A helical minibinder against Escherichia coli endonuclease V

The starting design was an 88-residue minibinder that laid its third helix across endonuclease V, a DNA repair enzyme, from Escherichia coli O6:H1. All structures and binding effects described here were computed, and none was measured.

Target sequence: MDLASLRAQQIELASSVIREDRLDKDPPDLIAGADVGFEQGGEVTRAAMVLLKYPSLELVEYKVARIATTMPYIPGFLSFREYPALLAAWEMLSQKPDLVFVDGHGISHPRRLGVASHFGLLVDVPTIGVAKKRLCGKFEPLSSEPGALAPLMDKGEQLAWVWRSKARCNPLFIATGHRVSVDSALAWVQRCMKGYRLPEPTRWADAVASERPAFVRYTANQP

Starting design: MSEEERAVDRLERELEALRRRGNFNRAEVRRVVERAKREMKRLVARADLTDRETFERTLDAEEALEDAADYAFDEADELEERERRRRQ

Modelled complex:
Amino acid sequence: MDLASLRAQQIELASSVIREDRLDKDPPDLIAGADVGFEQGGEVTRAAMVLLKYPSLELVEYKVARIATTMPYIPGFLSFREYPALLAAWEMLSQKPDLVFVDGHGISHPRRLGVASHFGLLVDVPTIGVAKKRLCGKFEPLSSEPGALAPLMDKGEQLAWVWRSKARCNPLFIATGHRVSVDSALAWVQRCMKGYRLPEPTRWADAVASERPAFVRYTANQP
Amino acid sequence: MSEEERAVDRLERELEALRRRGNFNRAEVRRVVERAKREMKRLVARADLTDRETFERTLDAEEALEDAADYAFDEADELEERERRRRQ
Repeated sequence: MDLASLRAQQIELASSVIREDRLDKDPPDLIAGADVGFEQGGEVTRAAMVLLKYPSLELVEYKVARIATTMPYIPGFLSFREYPALLAAWEMLSQKPDLVFVDGHGISHPRRLGVASHFGLLVDVPTIGVAKKRLCGKFEPLSSEPGALAPLMDKGEQLAWVWRSKARCNPLFIATGHRVSVDSALAWVQRCMKGYRLPEPTRWADAVASERPAFVRYTANQP
Repeated sequence: MSEEERAVDRLERELEALRRRGNFNRAEVRRVVERAKREMKRLVARADLTDRETFERTLDAEEALEDAADYAFDEADELEERERRRRQ
């Protein structure tokens, strides 16, 4: 495996990321959530895609793909490990979303190509990165109050908004993935909140991907 | 309020008690969190989840417990880091 080649690919792909609003439908009719996890000690990559109607946020469809993991975990190169499963789940959807919230980073990455950006380029769809932890960049100390907001800065460039969506929860890192500005990314996330820490697309994708016991038991009891 | 929501409230109260002491560590957080997780697991296992509203509230409780736990672990790590820096 040649890390220099992968880094070069990231830099080239990052130059193709569009950081301005280029939605095909505004407002979107369908918003997806996407999440990736690993099973069996990392040997299986699992991706979840959920589709919600907008503005009702009603869950319409979800798909889960499981594939053999194609490479080891390497810091800074996670998207190469993740995107094959995301593509598989994407292809399983009966209809394609107009906007995708990807659980992970977008341009808030050392080479500006987190999984939300990488995936968005591969399928050419507007994407937003909704990440739970910082990967790079710095931000001013964030108040513990809900609603606290700070820009995530790196090398004089704003990569994301750091937002404490709910009291006594870690903040979210909200960034452009592809074809959505950083400010619009925050606004779309906020429009999809129902009072929880995560926006609804991300919340459902997380529940599906992690097989939360309540989710598993509920879906097992539905016709 | 469901039993699952009450379990989250108990965890939050215990975490707040740790915060009022002003100095707590990861092990103290772990003990509180593991007990809450065992309780939640038992409650979810026997919950009647055929109703959509009950399902959504139970799912939220599971998420809230994990969110509170993650936040408290990060707080404990920050306190330990500050103490380490003060000694250096």

Residues numbered above 100 are the target's, and the rest are the binder's unless stated otherwise. Early in the third helix, Phe55 nestled among Trp204, Ala214, Phe215 and Tyr218, with Leu59 alongside and Glu62 hydrogen-bonded to the Ala214 backbone. Further along, Glu63, Glu66 and Asp67 formed salt bridges with Arg203, Arg212 and Arg197, respectively, and Tyr71 lay against the loop from Arg168 to Asn170. The end of the binder's second helix and the following loop held Arg217 through backbone hydrogen bonds. Each candidate was built on, and compared with, the best so far, called the working design.

The first candidate combined Arg52Lys, Asp67Asn and Tyr71Asn, and ranked far lower. Neutral Asn67 offered Arg197 only a hydrogen bond, while Asn71 bonded to Asn170 but no longer covered the loop as the ring had. Glu63 also lost Arg203, so reduced charge pairing and reduced packing probably both contributed.

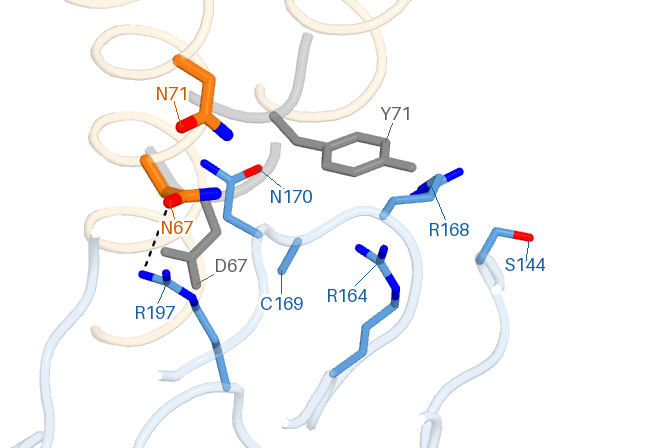
Asp67Asn and Tyr71Asn near target Arg197 and Arg168 to Asn170, with old side chains gray, new ones orange and target residues blue. These views use one predicted model apiece and draw its polar contacts as dashes; only those that persist from model to model count as bonds in the text.

Leu49Ile, Arg52Met and Thr58Val together were predicted to impair binding. In the binder's loop, Ile49 added contacts with Tyr218 and Asn221, while Met52 reached Trp204 and Val58 stayed on Ala214. The Glu66 salt bridge to Arg212 disappeared, which may have outweighed the extra nonpolar contact.

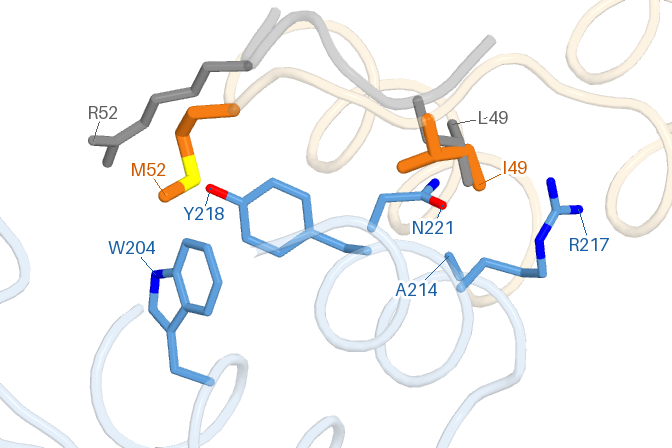
Leu49Ile and Arg52Met with target Trp204, Ala214, Arg217, Tyr218 and Asn221.

With Leu49Asp, Thr58Val and Asp74His, the ranking was essentially unchanged. Asp49 gained a salt bridge to Arg217, but the backbones of Ala45 and Ala47 released that arginine, and His74 lost the hydrogen bond to Asn170. Gains and losses seem to have cancelled, and the start remained the working design.

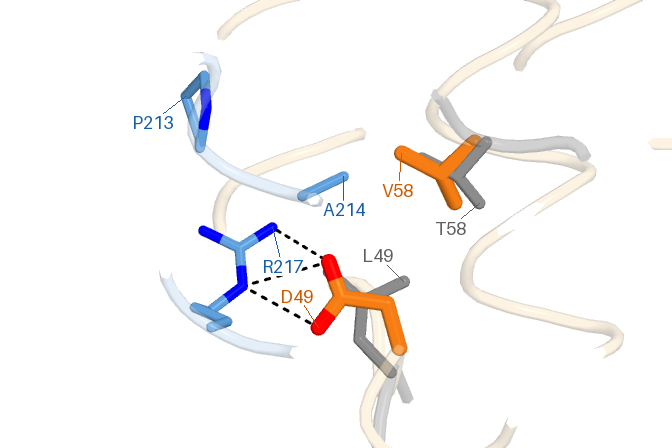
Leu49Asp and Thr58Val beside target Pro213, Ala214 and Arg217.

A candidate carrying Arg19Tyr, Ala45Trp and Glu62Trp ranked lower. Tyr19, on the first helix, settled against Arg168, but neither tryptophan found a firm seat. Position 62 gave up Pro213 and Ala214, and the backbone bonds to Arg217 were lost, suggesting that this region accommodated the added bulk poorly.

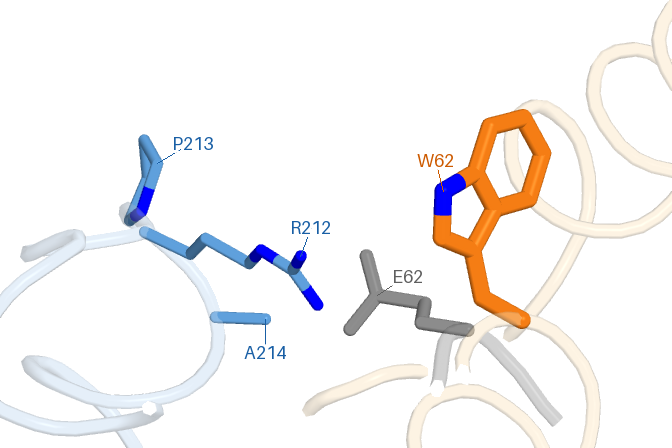
Glu62Trp with target Arg212, Pro213 and Ala214.

Phe55Ser, Asp60Trp and Tyr71Ile were predicted to impair binding severely. The binder could not be placed reliably, so its new contacts are unknown. Stripping the aromatic rings from both the Trp204 patch and the Arg168 loop is a plausible cause, though the change at position 60, formerly against Tyr196, cannot be separated out.

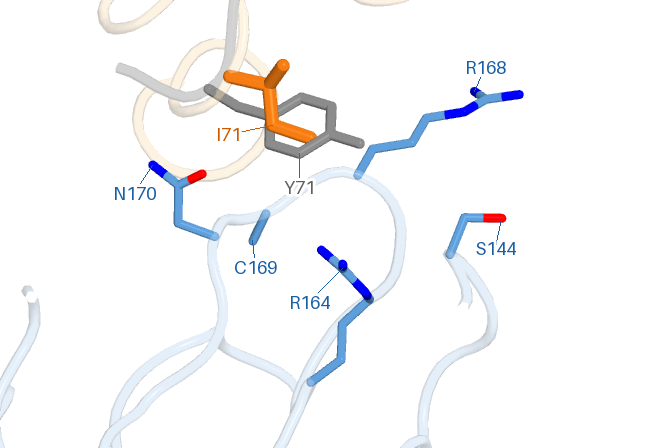
Tyr71Ile and the target loop from Arg168 to Asn170.

The combination of Phe55Ile, Leu59Tyr and Asp67Glu ranked about level and was not kept. Ile55 retained only Ala214 of the phenylalanine's partners, but Tyr59 hydrogen-bonded to Asp206, and the longer Glu67 paired with Lys166 in place of Arg197. The whole binder shifted, so these compensations may belong to a different seating.

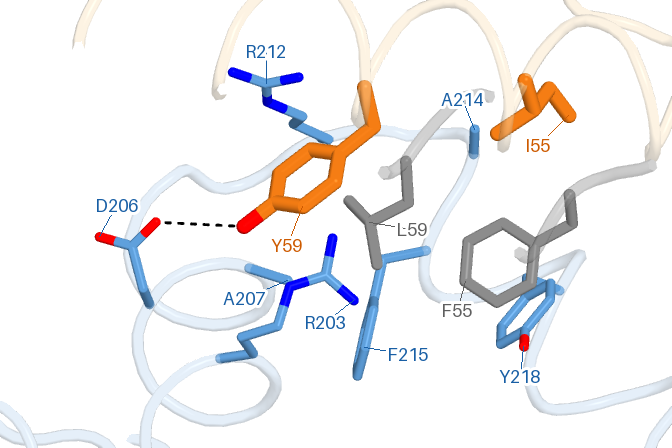
Leu59Tyr and Phe55Ile among target Asp206, Ala207, Arg212, Ala214 and Tyr218.

Next came Glu12Gln, Thr58Trp and Glu63Asp, which ranked lower. Gln12, on the first helix, forfeited the salt bridge to Arg168, and Trp58 merely grazed Ala214. The shorter Asp63 paired with both Arg203 and Arg212, but it sat near the acidic Asp206 while Glu66 lost Arg212, probably a poor electrostatic exchange.

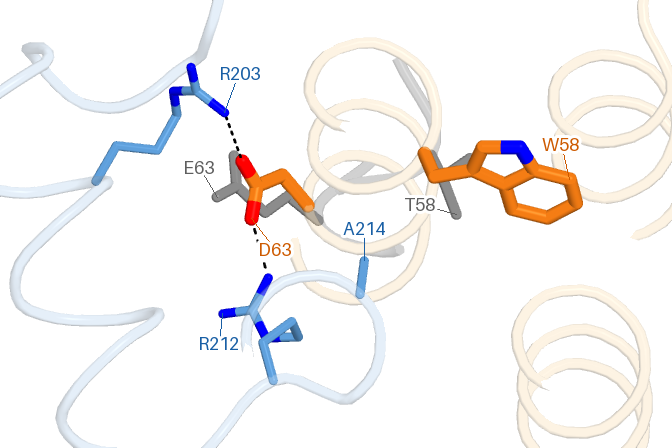
Glu63Asp and Thr58Trp with target Arg203, Arg212 and Ala214.

Thr58Ile, Glu63Met and Tyr71Asn were predicted to impair binding. Met63 still lay against Arg203 and Arg212 but had no charge to offer them, and Ile58 made little contact with Ala214. Asn71 stayed on its loop and bonded to the Cys169 backbone, which apparently did not make up for the lost salt bridge and looser packing around Pro213 and Ala214.

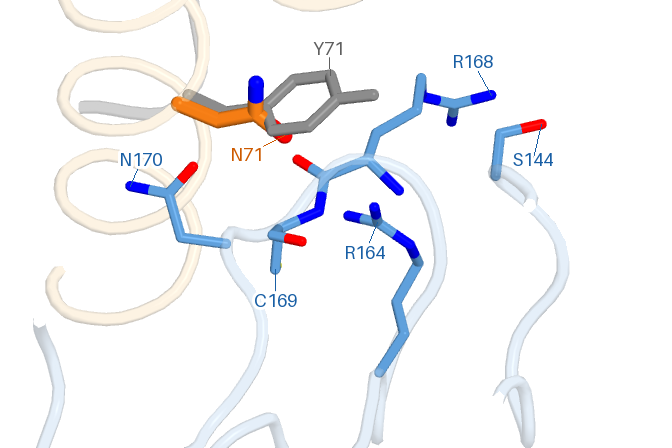
Tyr71Asn beside target Arg168, Cys169 and Asn170.

The candidate with Leu49Ile, Asp51Ser and Asp74Thr ranked higher and became the working design. Ile49 kept Ala214 and Arg217 and added Tyr218, Ser51 remained at the fringe of that tyrosine, and Thr74 preserved the hydrogen bond to Asn170. The branched isoleucine may have fitted the target helix better, although two negative charges were removed in the same step.

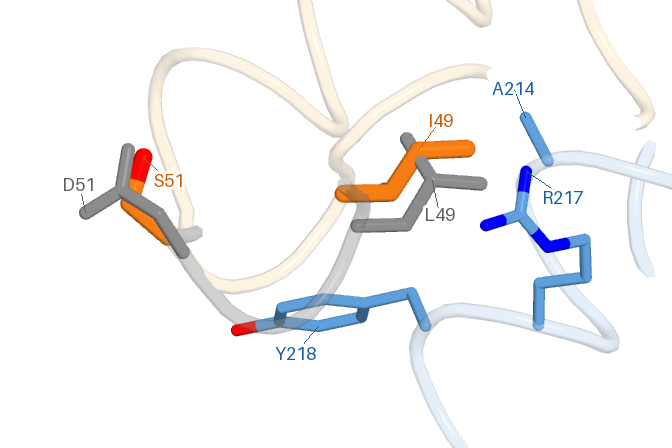
Leu49Ile and Asp51Ser with target Ala214, Arg217 and Tyr218.

On that background, Leu59Trp, Glu62Tyr and Tyr71Trp ranked lower. Trp59 traded Arg212 for Arg203 and Trp204, Tyr62 leaned on Arg212 as Glu63 lost it, and Trp71 spread to Ser144 and Arg164 while leaving Asn170. The larger rings all found partners, but perhaps at the expense of a better arrangement around Arg212.

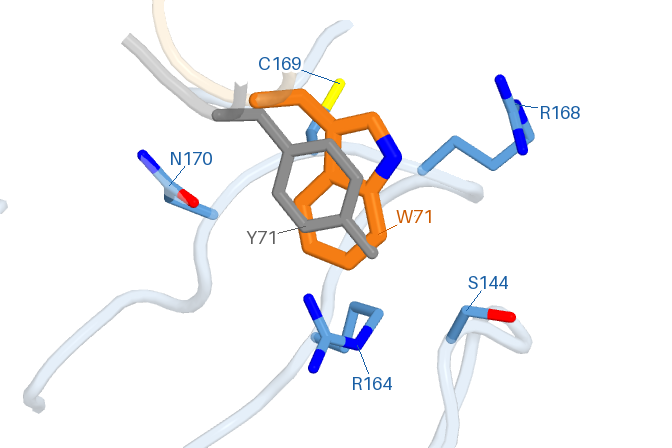
Tyr71Trp among target Ser144, Arg164 and Arg168 to Asn170.

Ile49Leu, Ser51Thr and Glu56Ala left predicted binding much the same and were not carried forward. Leu49 withdrew from Tyr218, Thr51 stayed peripheral, and Ala56 gave up only faint contacts with Arg203 and Trp204. New bonds from Asp60 to Tyr196 and Arg203 may have offset these losses.

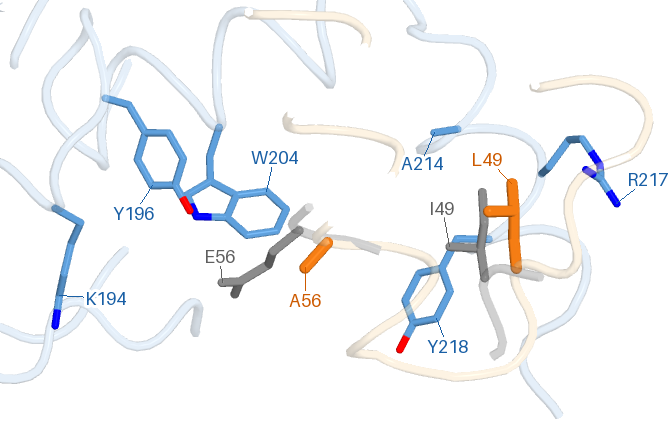
Ile49Leu and Glu56Ala with target Tyr196, Trp204, Arg217 and Tyr218.

Introducing Ile49Leu, Arg52Pro and Phe55Leu was predicted to impair binding. Leu55 held Ala214 and Tyr218 but fell short of Trp204 and Phe215, and Leu49 again lost Tyr218. Pro52 only brushed that tyrosine, yet it may have altered the start of the third helix, as Leu59 and Glu63 both lost their packing against Arg212.

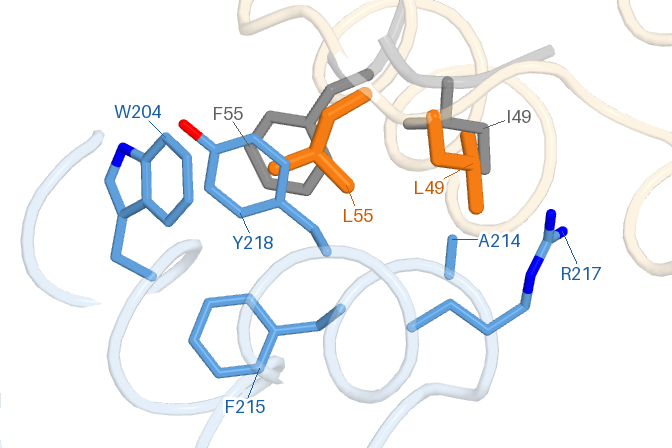
Phe55Leu and Ile49Leu with target Trp204, Ala214, Phe215, Arg217 and Tyr218.

Glu4Val, Asp9Glu and Glu56Leu were predicted to improve binding, and all three entered the working design. Positions 4 and 9, on the first helix, had no lasting contact with the target before or after. Leu56 rested on Trp204, which the glutamate had scarcely reached, and Asp60 bonded to Tyr196 and Arg203. Those Asp60 bonds had also accompanied Ala56 without a net gain, so a nonpolar side chain against the indole is the likelier explanation, though it was not tested alone.

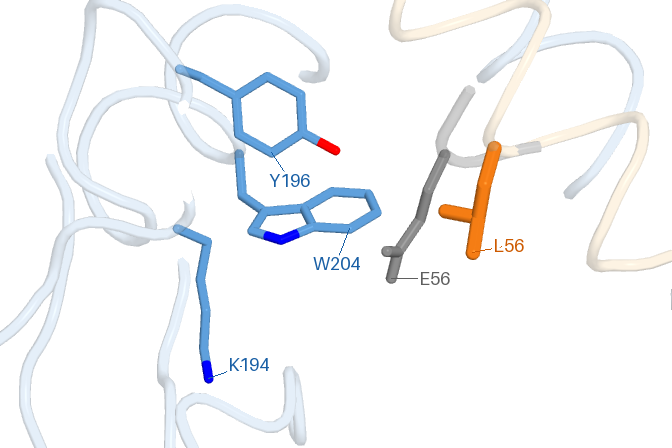
Glu56Leu near target Lys194, Tyr196 and Trp204.

Adding Asn23Val, Asp48Asn and Arg52Met gave a candidate that ranked lower. Met52 closed onto Tyr218, Asn48 skimmed Arg217, and Val23 stayed clear of the target. These contacts do not explain the drop. Glu66 did lose its salt bridge to Arg212, and the substitutions at 23 and 48 might have strained the binder's loops.

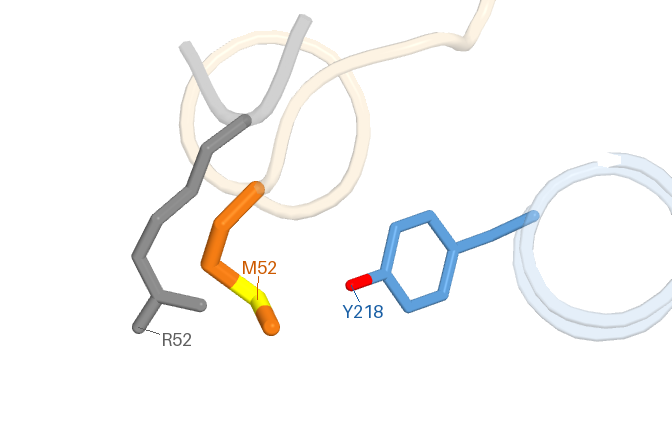
Arg52Met beside target Tyr218.

Val44Glu, Glu63Asp and Thr74His ranked far lower. Glu44, on the second helix, kept its backbone bond to Arg217, but His74 lost the threonine's hydrogen bond to Asn170, and Asp70 let go of that residue too. Asp63 again paired with both arginines close to Asp206 while Glu66 lost Arg212, suggesting that glutamate's extra length spaced these charges better.

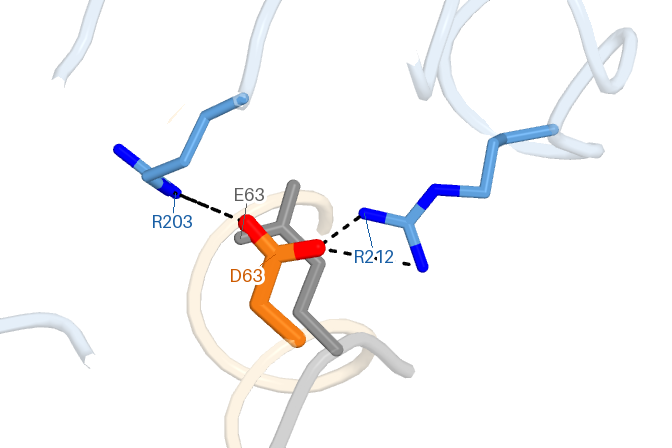
Glu63Asp with target Arg203 and Arg212.

Around the loop preceding the third helix, Ala45Glu, Ile49Asp and Thr50Phe were predicted to impair binding. Phe50 gained Arg217 and Asn221, and the Glu45 backbone bonded to Arg217, but Asp49 abandoned the isoleucine's place on Ala214 and Arg217. Unlike the earlier aspartate here, it formed no compensating salt bridge, which may explain the result together with another break between Glu66 and Arg212.

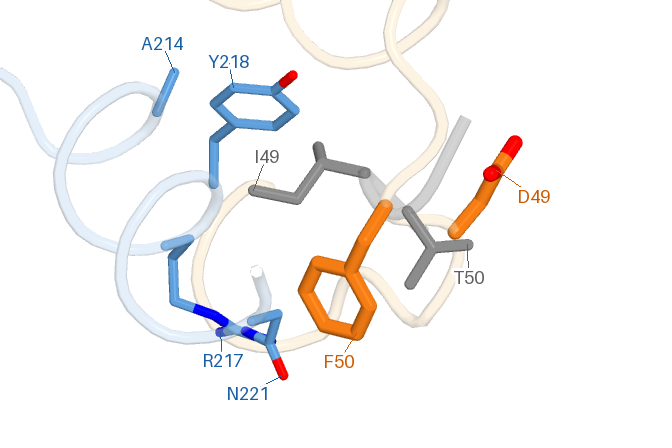
Thr50Phe and Ile49Asp with target Ala214, Arg217, Tyr218 and Asn221.

Ala47Tyr, Thr50Gln and Asp60Trp made no appreciable difference to the ranking, and the working design stood. Tyr47 kept the bond to Arg217, as a backbone interaction allows, and Gln50 reached Asn221. Trp60 stayed on Tyr196 without the aspartate's hydrogen bond or its salt bridge to Arg203, hinting that those were dispensable.

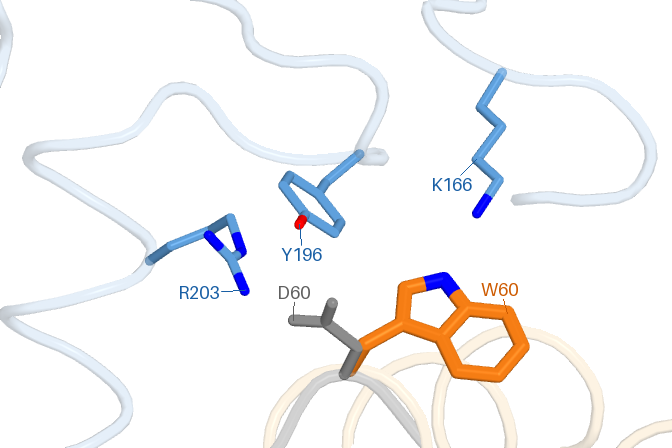
Asp60Trp near target Lys166, Tyr196 and Arg203.

A candidate bearing Lys41Arg, Arg52Met and Asp60Ala ranked higher and became the working design. Arg41, on the second helix, stayed off the interface, Met52 lay against Tyr218, and Ala60 kept contact with Tyr196 while shedding the aspartate's polar bonds. The backbones of Ala45 and Ile49 bonded to Arg217 and Asn221, respectively. Met52 had made similar contacts in two lower-ranked candidates, so its value seems to have depended on context, and this time the Glu66 salt bridge survived.

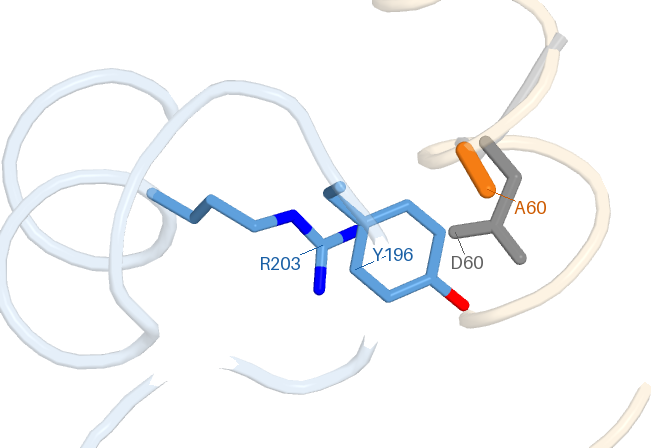
Asp60Ala with target Tyr196 and Arg203.

Ile49Leu, Met52Leu and Glu53Ala were predicted to impair binding greatly, and no dependable model of the complex emerged. Ile49 and Met52 had both rested on Tyr218, so changing them together may have loosened that end of the interface. Glu53 had no persistent target contact, and its part is unclear.

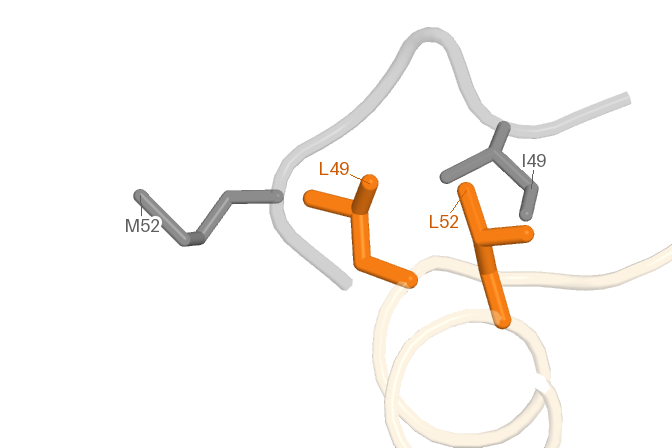
Ile49Leu and Met52Leu, with the old binder laid onto the new pose and no target residue near enough to draw.

The best design overall therefore carried Glu4Val, Asp9Glu, Lys41Arg, Leu49Ile, Asp51Ser, Arg52Met, Glu56Leu, Asp60Ala and Asp74Thr. It ranked far higher than the start, and its interface was predicted with confidence.

Final design: MSEVERAVERLERELEALRRRGNFNRAEVRRVVERAKREMRRLVARADITSMETFLRTLAAEEALEDAADYAFTEADELEERERRRRQ

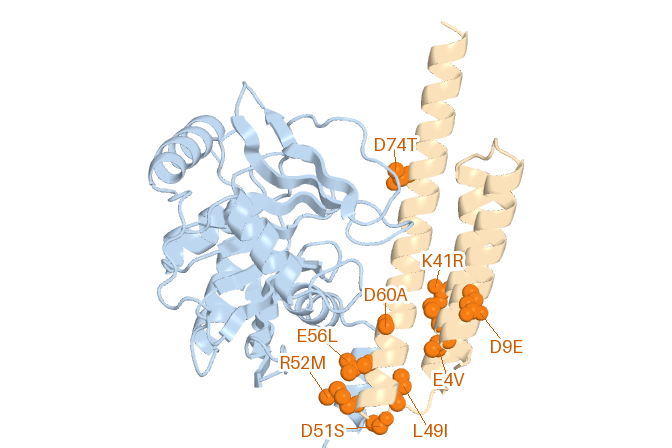
The final complex, with the target pale blue, the binder pale orange and side chains that differ from the start as orange spheres.

Because substitutions always came in threes, the preference at any one position is an inference. The predictions favor a nonpolar cluster against target Trp204, Ala214, Phe215 and Tyr218, centered on binder Phe55 and bordered by Ile49, Met52 and Leu56, with Leu59 on Ala207 and Arg212. Beside it, they favor a binder backbone that holds Arg217 from positions 44, 45 and 47, and Glu62 bonded to the Ala214 backbone. The target's Arg203, Arg212 and Arg197 were best met by Glu63, Glu66 and an acid at 67, whereas position 60 needed no charge. At the Arg168 to Asn170 loop, they favor Tyr71 and a small hydrogen-bonding residue such as threonine at 74.

The predictions argue against bulky rings at 62, shortening or neutralizing Glu63, and replacing Tyr71, since every candidate with such a change ranked lower, as did those seen to lose the bridge from Glu66 to Arg212. A smaller residue at 55 was tolerated only alongside other substitutions and a shifted pose.